A nanobody against a Sphingomonas HIRAN domain protein

The starting design is a nanobody that meets a HIRAN domain-containing protein from Sphingomonas with all three CDR loops and some framework. In this document, structures and effects on binding are computed rather than measured.

Target: MGCNDFSLPAVGEVYDNEDGTSRQDELRLLVPGDVLALVREPDNPHDRMAVAIFTARGVRVGYLRRDRAVWVGSKIDRGYPINVIVERVKGAHLQGAKLGLVMRVNMDGEEPELDEQPVRRAAA

Starting nanobody: QVQLQESGGGLVQAGDSLRLSCAASGRTSRIKAMGWFRQAPGKEREFVAASSRRTYYADSVKGRFTISRNNAKNTVYLQMNSLKPEDTAVYYCVALYVEYLDDLGYNASGFYWGQGTQVTVSS

Structure prediction before any mutation:
Amino acid sequence: MGCNDFSLPAVGEVYDNEDGTSRQDELRLLVPGDVLALVREPDNPHDRMAVAIFTARGVRVGYLRRDRAVWVGSKIDRGYPINVIVERVKGAHLQGAKLGLVMRVNMDGEEPELDEQPVRRAAA
Amino acid sequence: QVQLQESGGGLVQAGDSLRLSCAASGRTSRIKAMGWFRQAPGKEREFVAASSRRTYYADSVKGRFTISRNNAKNTVYLQMNSLKPEDTAVYYCVALYVEYLDDLGYNASGFYWGQGTQVTVSS
């Protein structure tokens, strides 16, 4: 059932990680359906409410926008069974464009479903 | 908590094969991916392979290493063929874990790491 799924865009995809790994290079390797994890970073020196997005390769590719991070972080802290996959990589069809990440999220323990013809769904 | 136990490391000669195993125990229902990193002396840890909905490999090991998973045993394997001296490293099992309530010591990257197993490939 995908009716409780929703889409979330990432922010910060254009910056490199502190260890020198490239978020942009990692995004080039992602395909729809790839698993993602949302990880709180309470020790983040710029934002203690930060929620980072990691790939199965262990590379941070971005963050949730601040308003979403507070809400989602609360769900994470309360043990909600959150499942996240890549919905799409924005800009992948354009040479030289900076890439963006859109995630598909379920917070009810179900696996998120991808739509080929998106139907408007409630945003969370 | 999740605990990871690696096995299968050792000393081999170039061209040989080894198979690493990593068994996960504890709260394993929240593991989304399992895989392997390695760290050679004086170098940073590097990604080797991961298994989730699909498998992922570093370019340096593609075609030589194969990751597989037994979900019933919560175990991931790394079959390493055609080993080279440059494959010498400590190999770490890693689990990508969904972080949740009460701050149970989940690390900041969302990963649990094993203790590591040494692989040494002599020429």
């Amino acid at each position: 059932m995908g009716c409780n799924d929703f889409s979330l865009p990432a922010v910060g995809e254009v910056y490199d990680n502190e260890d020198g790994t490239s978020r942009q290079d990692e995004l080039r390797l992602l395909v729809p359906g790839d698993v993602l994890a949302l990880v709180r970073e309470p020790d983040n020196p710029h934002d203690r409410m930060a929620v980072a997005i990691f790939t199965a390769r262990g590379v941070r590719v971005g963050y949730l926008r601040r308003d979403r991070a507070v809400w989602v972080g609360s769900k994470i802290d309360r043990g909600y069974p959150i499942n996240v996959i890549v919905e799409r990589v924005k800009g992948a069809h354009l040479q030289g464009a900076k890439l963006g990440l859109v995630m598909r999220v379920n917070m009810d323990g179900e696996e998120p479903e991808l739509d080929e013809q998106p139907v408007r769904r409630a945003a969370a | 908590q999740v605990q990871l136990q690696e096995s299968g490391g050792g000393l081999v000669q170039a061209g040989d094969s080894l198979r690493l195993s990593c068994a996960a125990s504890g709260r394993t229902s929240r593991i989304k991916a399992m895989g392997w990193f390695r760290q050679a002396p004086g170098k940073e840890r590097e990604f080797v392979a991961a298994s989730s909905r699909r498998t992922y490999y570093a370019d340096s090991v593609k075609g030589r290493f194969t990751i597989s998973r037994n979900n019933a045993k919560n175990t991931v394997y790394l079959q390493m063929n055609s080993l080279k001296p440059e494959d010498t490293a400590v190999y770490y099992c890693v689990a990508l874990y969904v972080e949740y309530l009460d701050d149970l010591g989940y690390n900041a990257s969302g990963f649990y790491w094993g203790q590591g197993t040494q692989v040494t490939v002599s020429s």

Numbering runs sequentially along each chain, not by an antibody scheme. The nanobody's CDR2 lies along the target's loop around Asp34, and its CDR1 reaches the target's Val35 and Asn83. CDR3 rests against the target's Ala37, Phe54 and Gly79. Every swap is in the nanobody and is compared with the current lead.

Problem: In round 1, what does Y97G do to CDR3, where Tyr97 makes no lasting contact with the target?

Solution: The variant ranks higher and becomes the current lead. Gly97 only grazes the target's Ala37. Elsewhere, the nanobody's Lys32 gains a hydrogen bond to the target's Ile82 backbone, and its Ser52 and Arg53 settle against Val35, though Arg53 loses a salt bridge to Glu111. Removing the bulky ring may let the loops seat better.

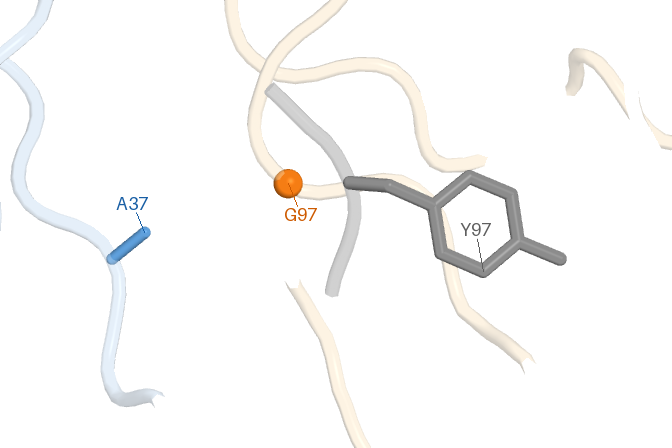
Y97G near the target's Ala37, with the old side chain gray, the new one orange and target residues blue. Dashes in these pictures mark polar contacts in a single prediction; the text follows the consensus of the predictions, so the two can differ.

Problem: Arg54 in CDR2 forms a salt bridge with the target's Asp34 and a hydrogen bond to its Leu29 backbone, while lying near the like-charged Arg57. How does R54Q fare in round 2?

Solution: It ranks far lower, with no reliable placement on the target. Neutral glutamine cannot form the salt bridge, which probably outweighs any relief from repulsion.

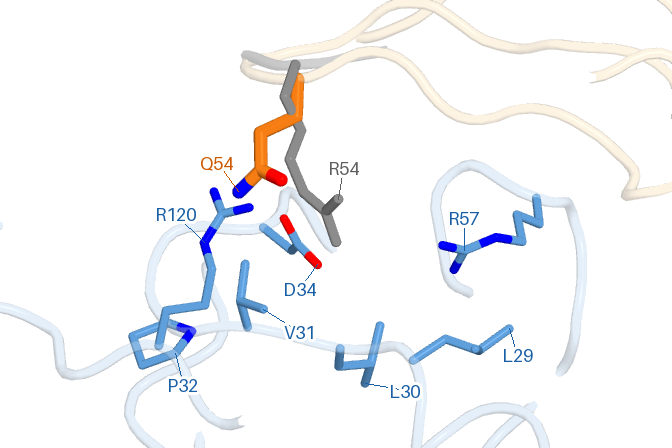
R54Q, overlaid on the earlier pose, beside the target's Leu29, Asp34 and Arg57.

Problem: Round 3 combines L96I, N107R and S109T in CDR3. Leu96 rests on the target's Ala37 and Ala56, while Asn107 and Ser109 skim its Arg40 and Val39, respectively. What happens?

Solution: The design is predicted to bind far more tightly, and all three swaps carry forward. In a shifted pose, Ile96 keeps the Ala56 contact and Arg107 lies along the target's Asp77, Arg78 and Gly79. Thr109 hydrogen-bonds to the target's Leu38 backbone and presses on Ile76. The nanobody's Arg30 takes over Lys32's bonds to Ile82 and Asn83. The broader CDR3 contact may explain the gain, but no single swap can be credited.

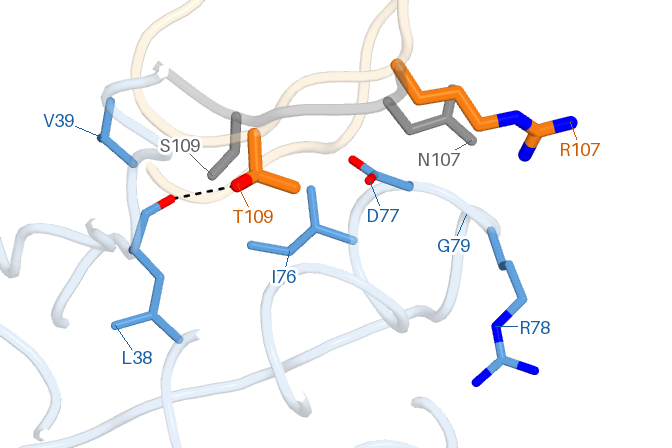
N107R and S109T with the target's Leu38, Ile76 and Asp77 to Gly79.

Problem: Round 4 tries R30T, A50V and G110L. Arg30 leans on the target's Pro81 and hydrogen-bonds to Asn83 and the Ile82 backbone. Ala50 brushes the target's Ala56, and Gly110 its Ala37 to Val39. How does the variant compare?

Solution: It ranks far lower and has no dependable pose. Threonine may be too short for Arg30's bonds, and the larger residues may crowd the interface.

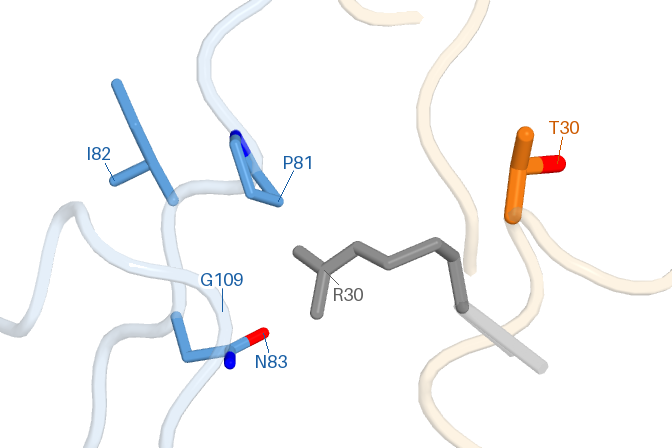
R30T near the target's Pro81, Ile82 and Asn83.

Problem: What if round 5 joins R30T to G97N and G110Y? Arg30 holds the same bonds, Gly97 lightly touches the target's Ala37 and Ile82, and Gly110 skims Ala37 to Val39.

Solution: Predicted binding is much weaker, with no credible pose. Filling two glycine sites could obstruct close approach, but that cannot be separated from losing Arg30.

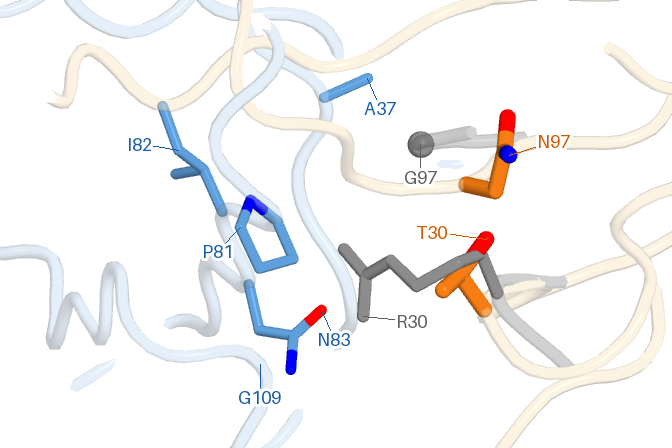
R30T and G97N, overlaid on the earlier pose, near the target's Ala37 and Pro81 to Asn83.

Problem: Round 6 makes S52D, R107G and F111L. Ser52 grazes the target's Val35, Arg107 covers its Asp77 to Gly79, and Phe111 sits against its Ala37, Val39, Phe54 and Gly58. What follows?

Solution: The variant ranks far lower. The pose moves, Gly107 scarcely reaches the target, and Leu111 retains only Phe54. Asp52 meets the target's Val35 and Ala56 but sits near the negative Asp34. Lost packing and charge repulsion may both contribute.

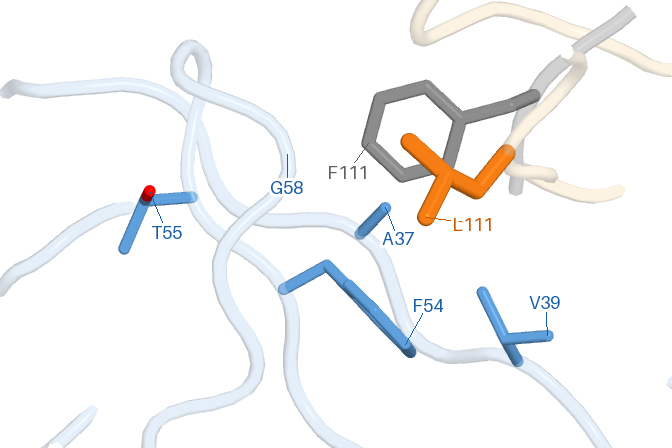
F111L among the target's Ala37, Val39, Phe54 and Gly58.

Problem: What comes of A33H, R107N and F111E in round 7? Ala33 brushes the target's Val35, Arg107 lies along its Asp77 to Gly79, and Phe111 covers the patch around its Phe54.

Solution: This design is expected to bind far more weakly. In an altered pose, His33 contacts the target's Val35, Leu36 and Ala56, Asn107 misses Arg78, and Glu111 only grazes Val39 and Phe54. A carboxylate probably suits that nonpolar patch poorly, though the other swaps may share responsibility.

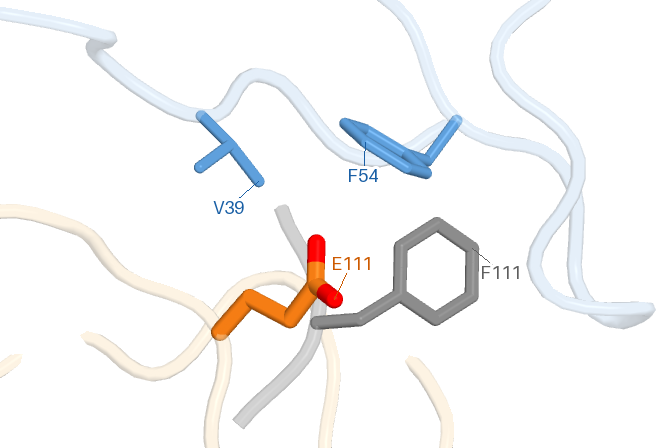
F111E by the target's Val39 and Phe54, with the earlier nanobody overlaid on the new pose.

Problem: Gly110 lies lightly against the target's Ala37, Leu38 and Val39. What does G110L alone do in round 8?

Solution: It ranks far lower, without a trustworthy pose. There may be no room for a large side chain against this strand, or CDR3 may need glycine's flexibility. This swap could by itself account for round 4.

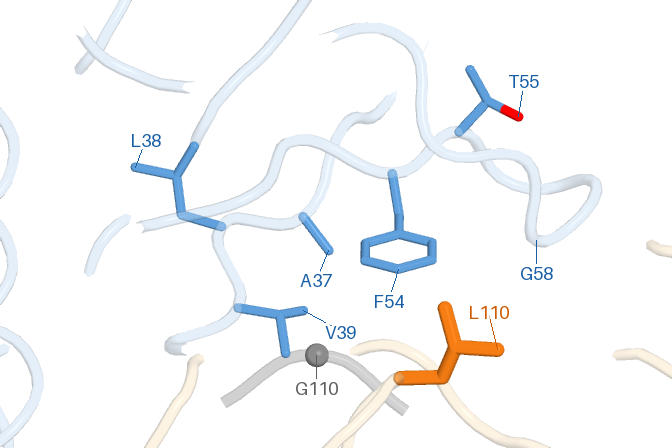
G110L beside the target's Ala37 to Val39 and Phe54.

Problem: Round 9 brings R54I, Y56M and G97I. Arg54 pairs with the target's Asp34, Tyr56 hydrogen-bonds to Asp34 and rests on Ala56 and Arg57, and Gly97 skims Ala37 and Ile82. Where does it rank?

Solution: It ranks far below the current lead and cannot be placed reliably. Both polar links to Asp34 are removed, a plausible cause, although bulk at nanobody position 97 may also matter.

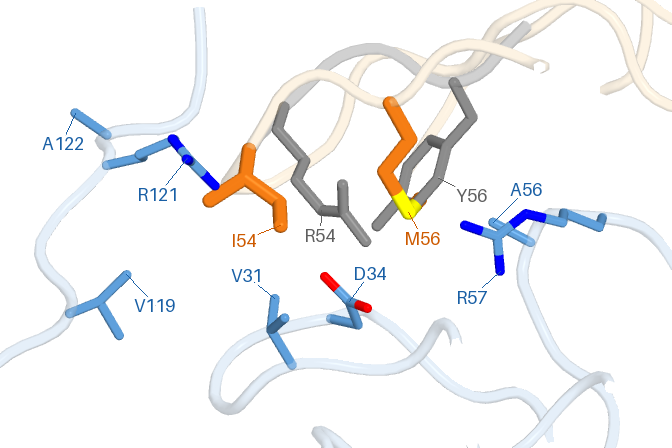
R54I and Y56M near the target's Val31, Asp34, Ala56 and Arg57.

Problem: How does Y56R fare in round 10, replacing the tyrosine that bonds to the target's Asp34 and lies against its Ala56 and Arg57?

Solution: Modelled binding is far weaker, and no convincing pose emerges. Arginine could in principle pair with Asp34, but it lacks the aromatic ring and would bring positive charge near Arg57.

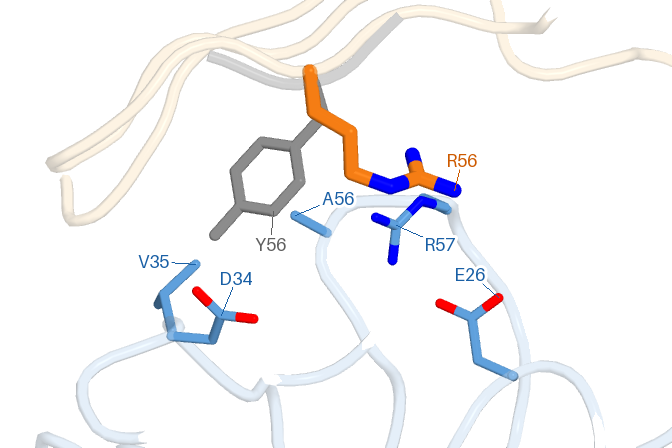
Y56R, overlaid on the earlier pose, near the target's Asp34, Ala56 and Arg57.

Problem: Round 11 tests R30Q, where Arg30 rests on the target's Pro81 and bonds to Ile82 and Asn83. What is the effect?

Solution: The variant ranks lower. Gln30 merely brushes Pro81, and the nanobody's Glu99 also loses its hydrogen bond to the Ile82 backbone. Glutamine can donate hydrogen bonds but seems to lack the reach.

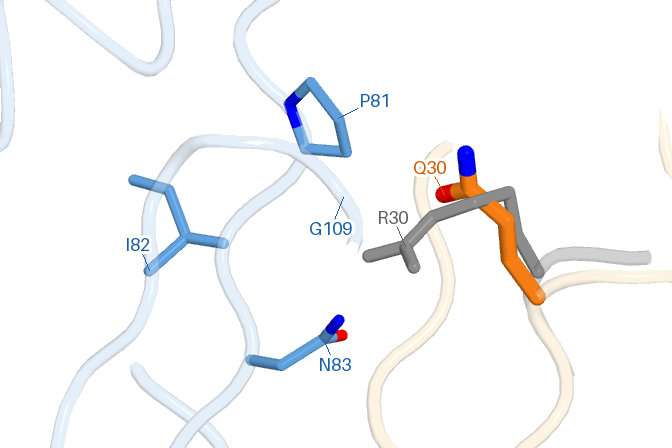
R30Q beside the target's Pro81, Ile82 and Asn83.

Problem: Ala33 in CDR1 makes only faint contact with the target's Val35. What does A33V bring in round 12?

Solution: It ranks far lower. Val33 packs against the target's Ala56, the nanobody's Lys32 replaces Arg30 in bonding to Ile82 and Asn83, and its Phe37 loses contact with Arg57. Extra bulk may disturb the seating, but these contacts do not clearly explain so large a drop.

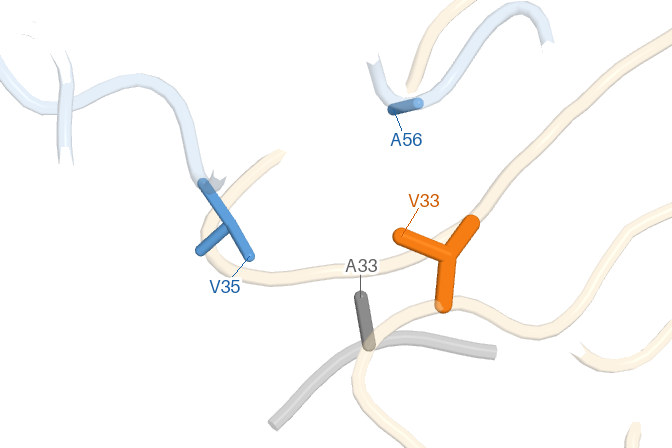
A33V near the target's Val35 and Ala56.

Problem: In round 13, R54G removes the side chain that pairs with the target's Asp34 and touches Leu29 and Val31. How does the design respond?

Solution: It is predicted to bind much more weakly. The pose shifts, Gly54 just grazes the target's Arg121, and the nanobody's Arg30 and Arg53 lose hydrogen bonds to the target's backbone. Together with R54Q, this suggests that Arg54 anchors CDR2.

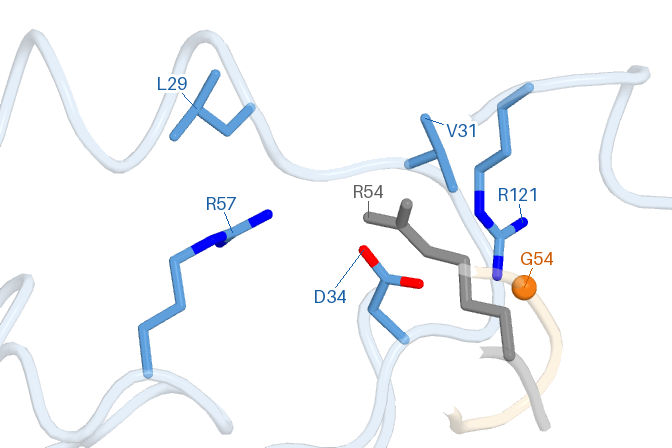
R54G with the target's Leu29, Val31, Asp34 and Arg121.

Problem: Arg53 hydrogen-bonds to the target's Pro32 backbone and rests on its Gly33. What does R53D do in round 14?

Solution: The variant ranks far lower and finds no reliable pose. Aspartate is short, a poor partner for a backbone carbonyl, and possibly repelled by the target's nearby Asp34.

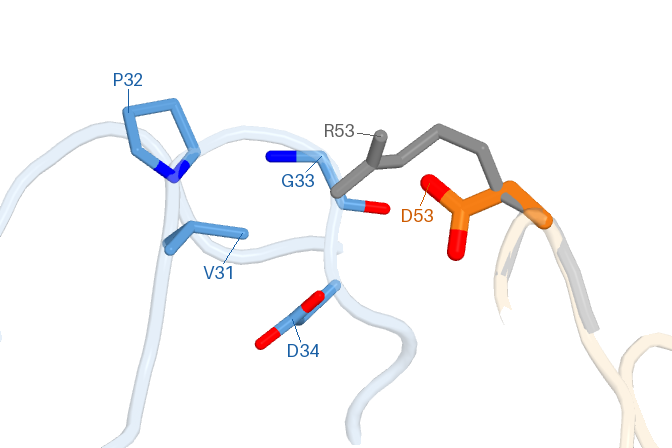
R53D, overlaid on the earlier pose, beside the target's Val31 to Asp34.

Problem: Round 15 combines R107N, T109L and F111V. Arg107 covers the target's Asp77 to Gly79, Thr109 meets its Leu38 backbone and Ile76, and Phe111 its Phe54 patch. What results?

Solution: Predicted binding is far weaker, with no dependable placement. Leucine lacks threonine's hydroxyl and the other two side chains shrink, so CDR3 probably loses several holds together.

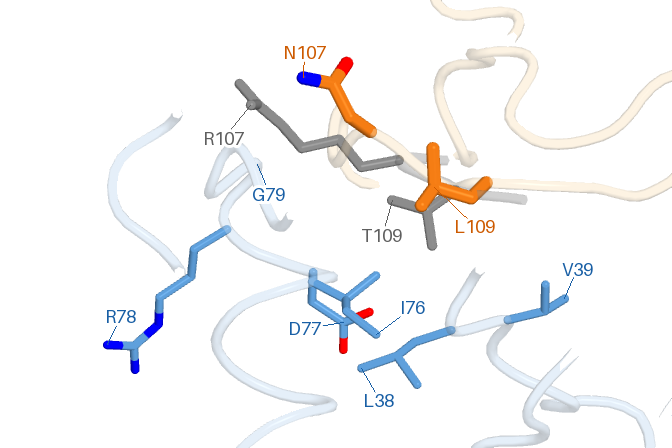
R107N and T109L near the target's Leu38, Val39 and Ile76 to Gly79.

The best design overall comes from round 3 and carries L96I, Y97G, N107R and S109T. It ranks far higher than the start, and its interface is predicted with confidence.

Final nanobody: QVQLQESGGGLVQAGDSLRLSCAASGRTSRIKAMGWFRQAPGKEREFVAASSRRTYYADSVKGRFTISRNNAKNTVYLQMNSLKPEDTAVYYCVAIGVEYLDDLGYRATGFYWGQGTQVTVSS

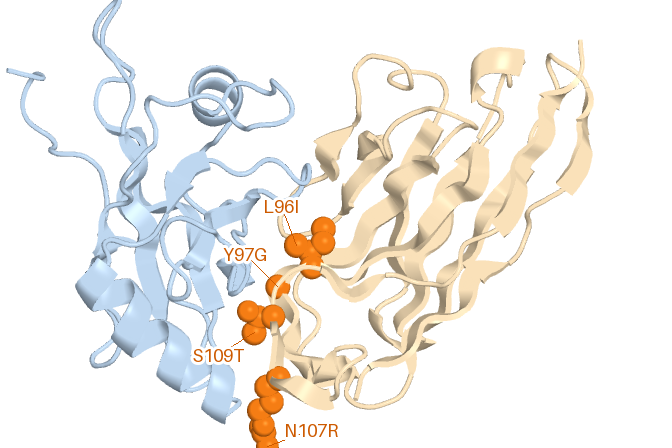
The final complex, with the target pale blue, the nanobody pale orange and side chains that differ from the start as orange spheres.

For this target, the predictions favor arginine at nanobody positions 53 and 54 and tyrosine at 56, gripping the loop from the target's Leu29 to Asp34. They also favor a long hydrogen-bond donor, Arg30, reaching the target's Ile82 and Asn83. In CDR3, they favor Ile96 on the target's Ala56, Arg107 along Asp77 to Gly79, Thr109 at the Leu38 backbone and aromatic Phe111 on the nonpolar Phe54 patch, though these were tested only in combinations. The nanobody's framework Phe37 and Phe47 rest on the target's Arg57, and its Glu99 bonds to Ile82, all untested by swaps. The predictions disfavor bulk at nanobody positions 33, 97 and 110, acidic side chains near the target's Asp34, and arginine in place of the nanobody's Tyr56.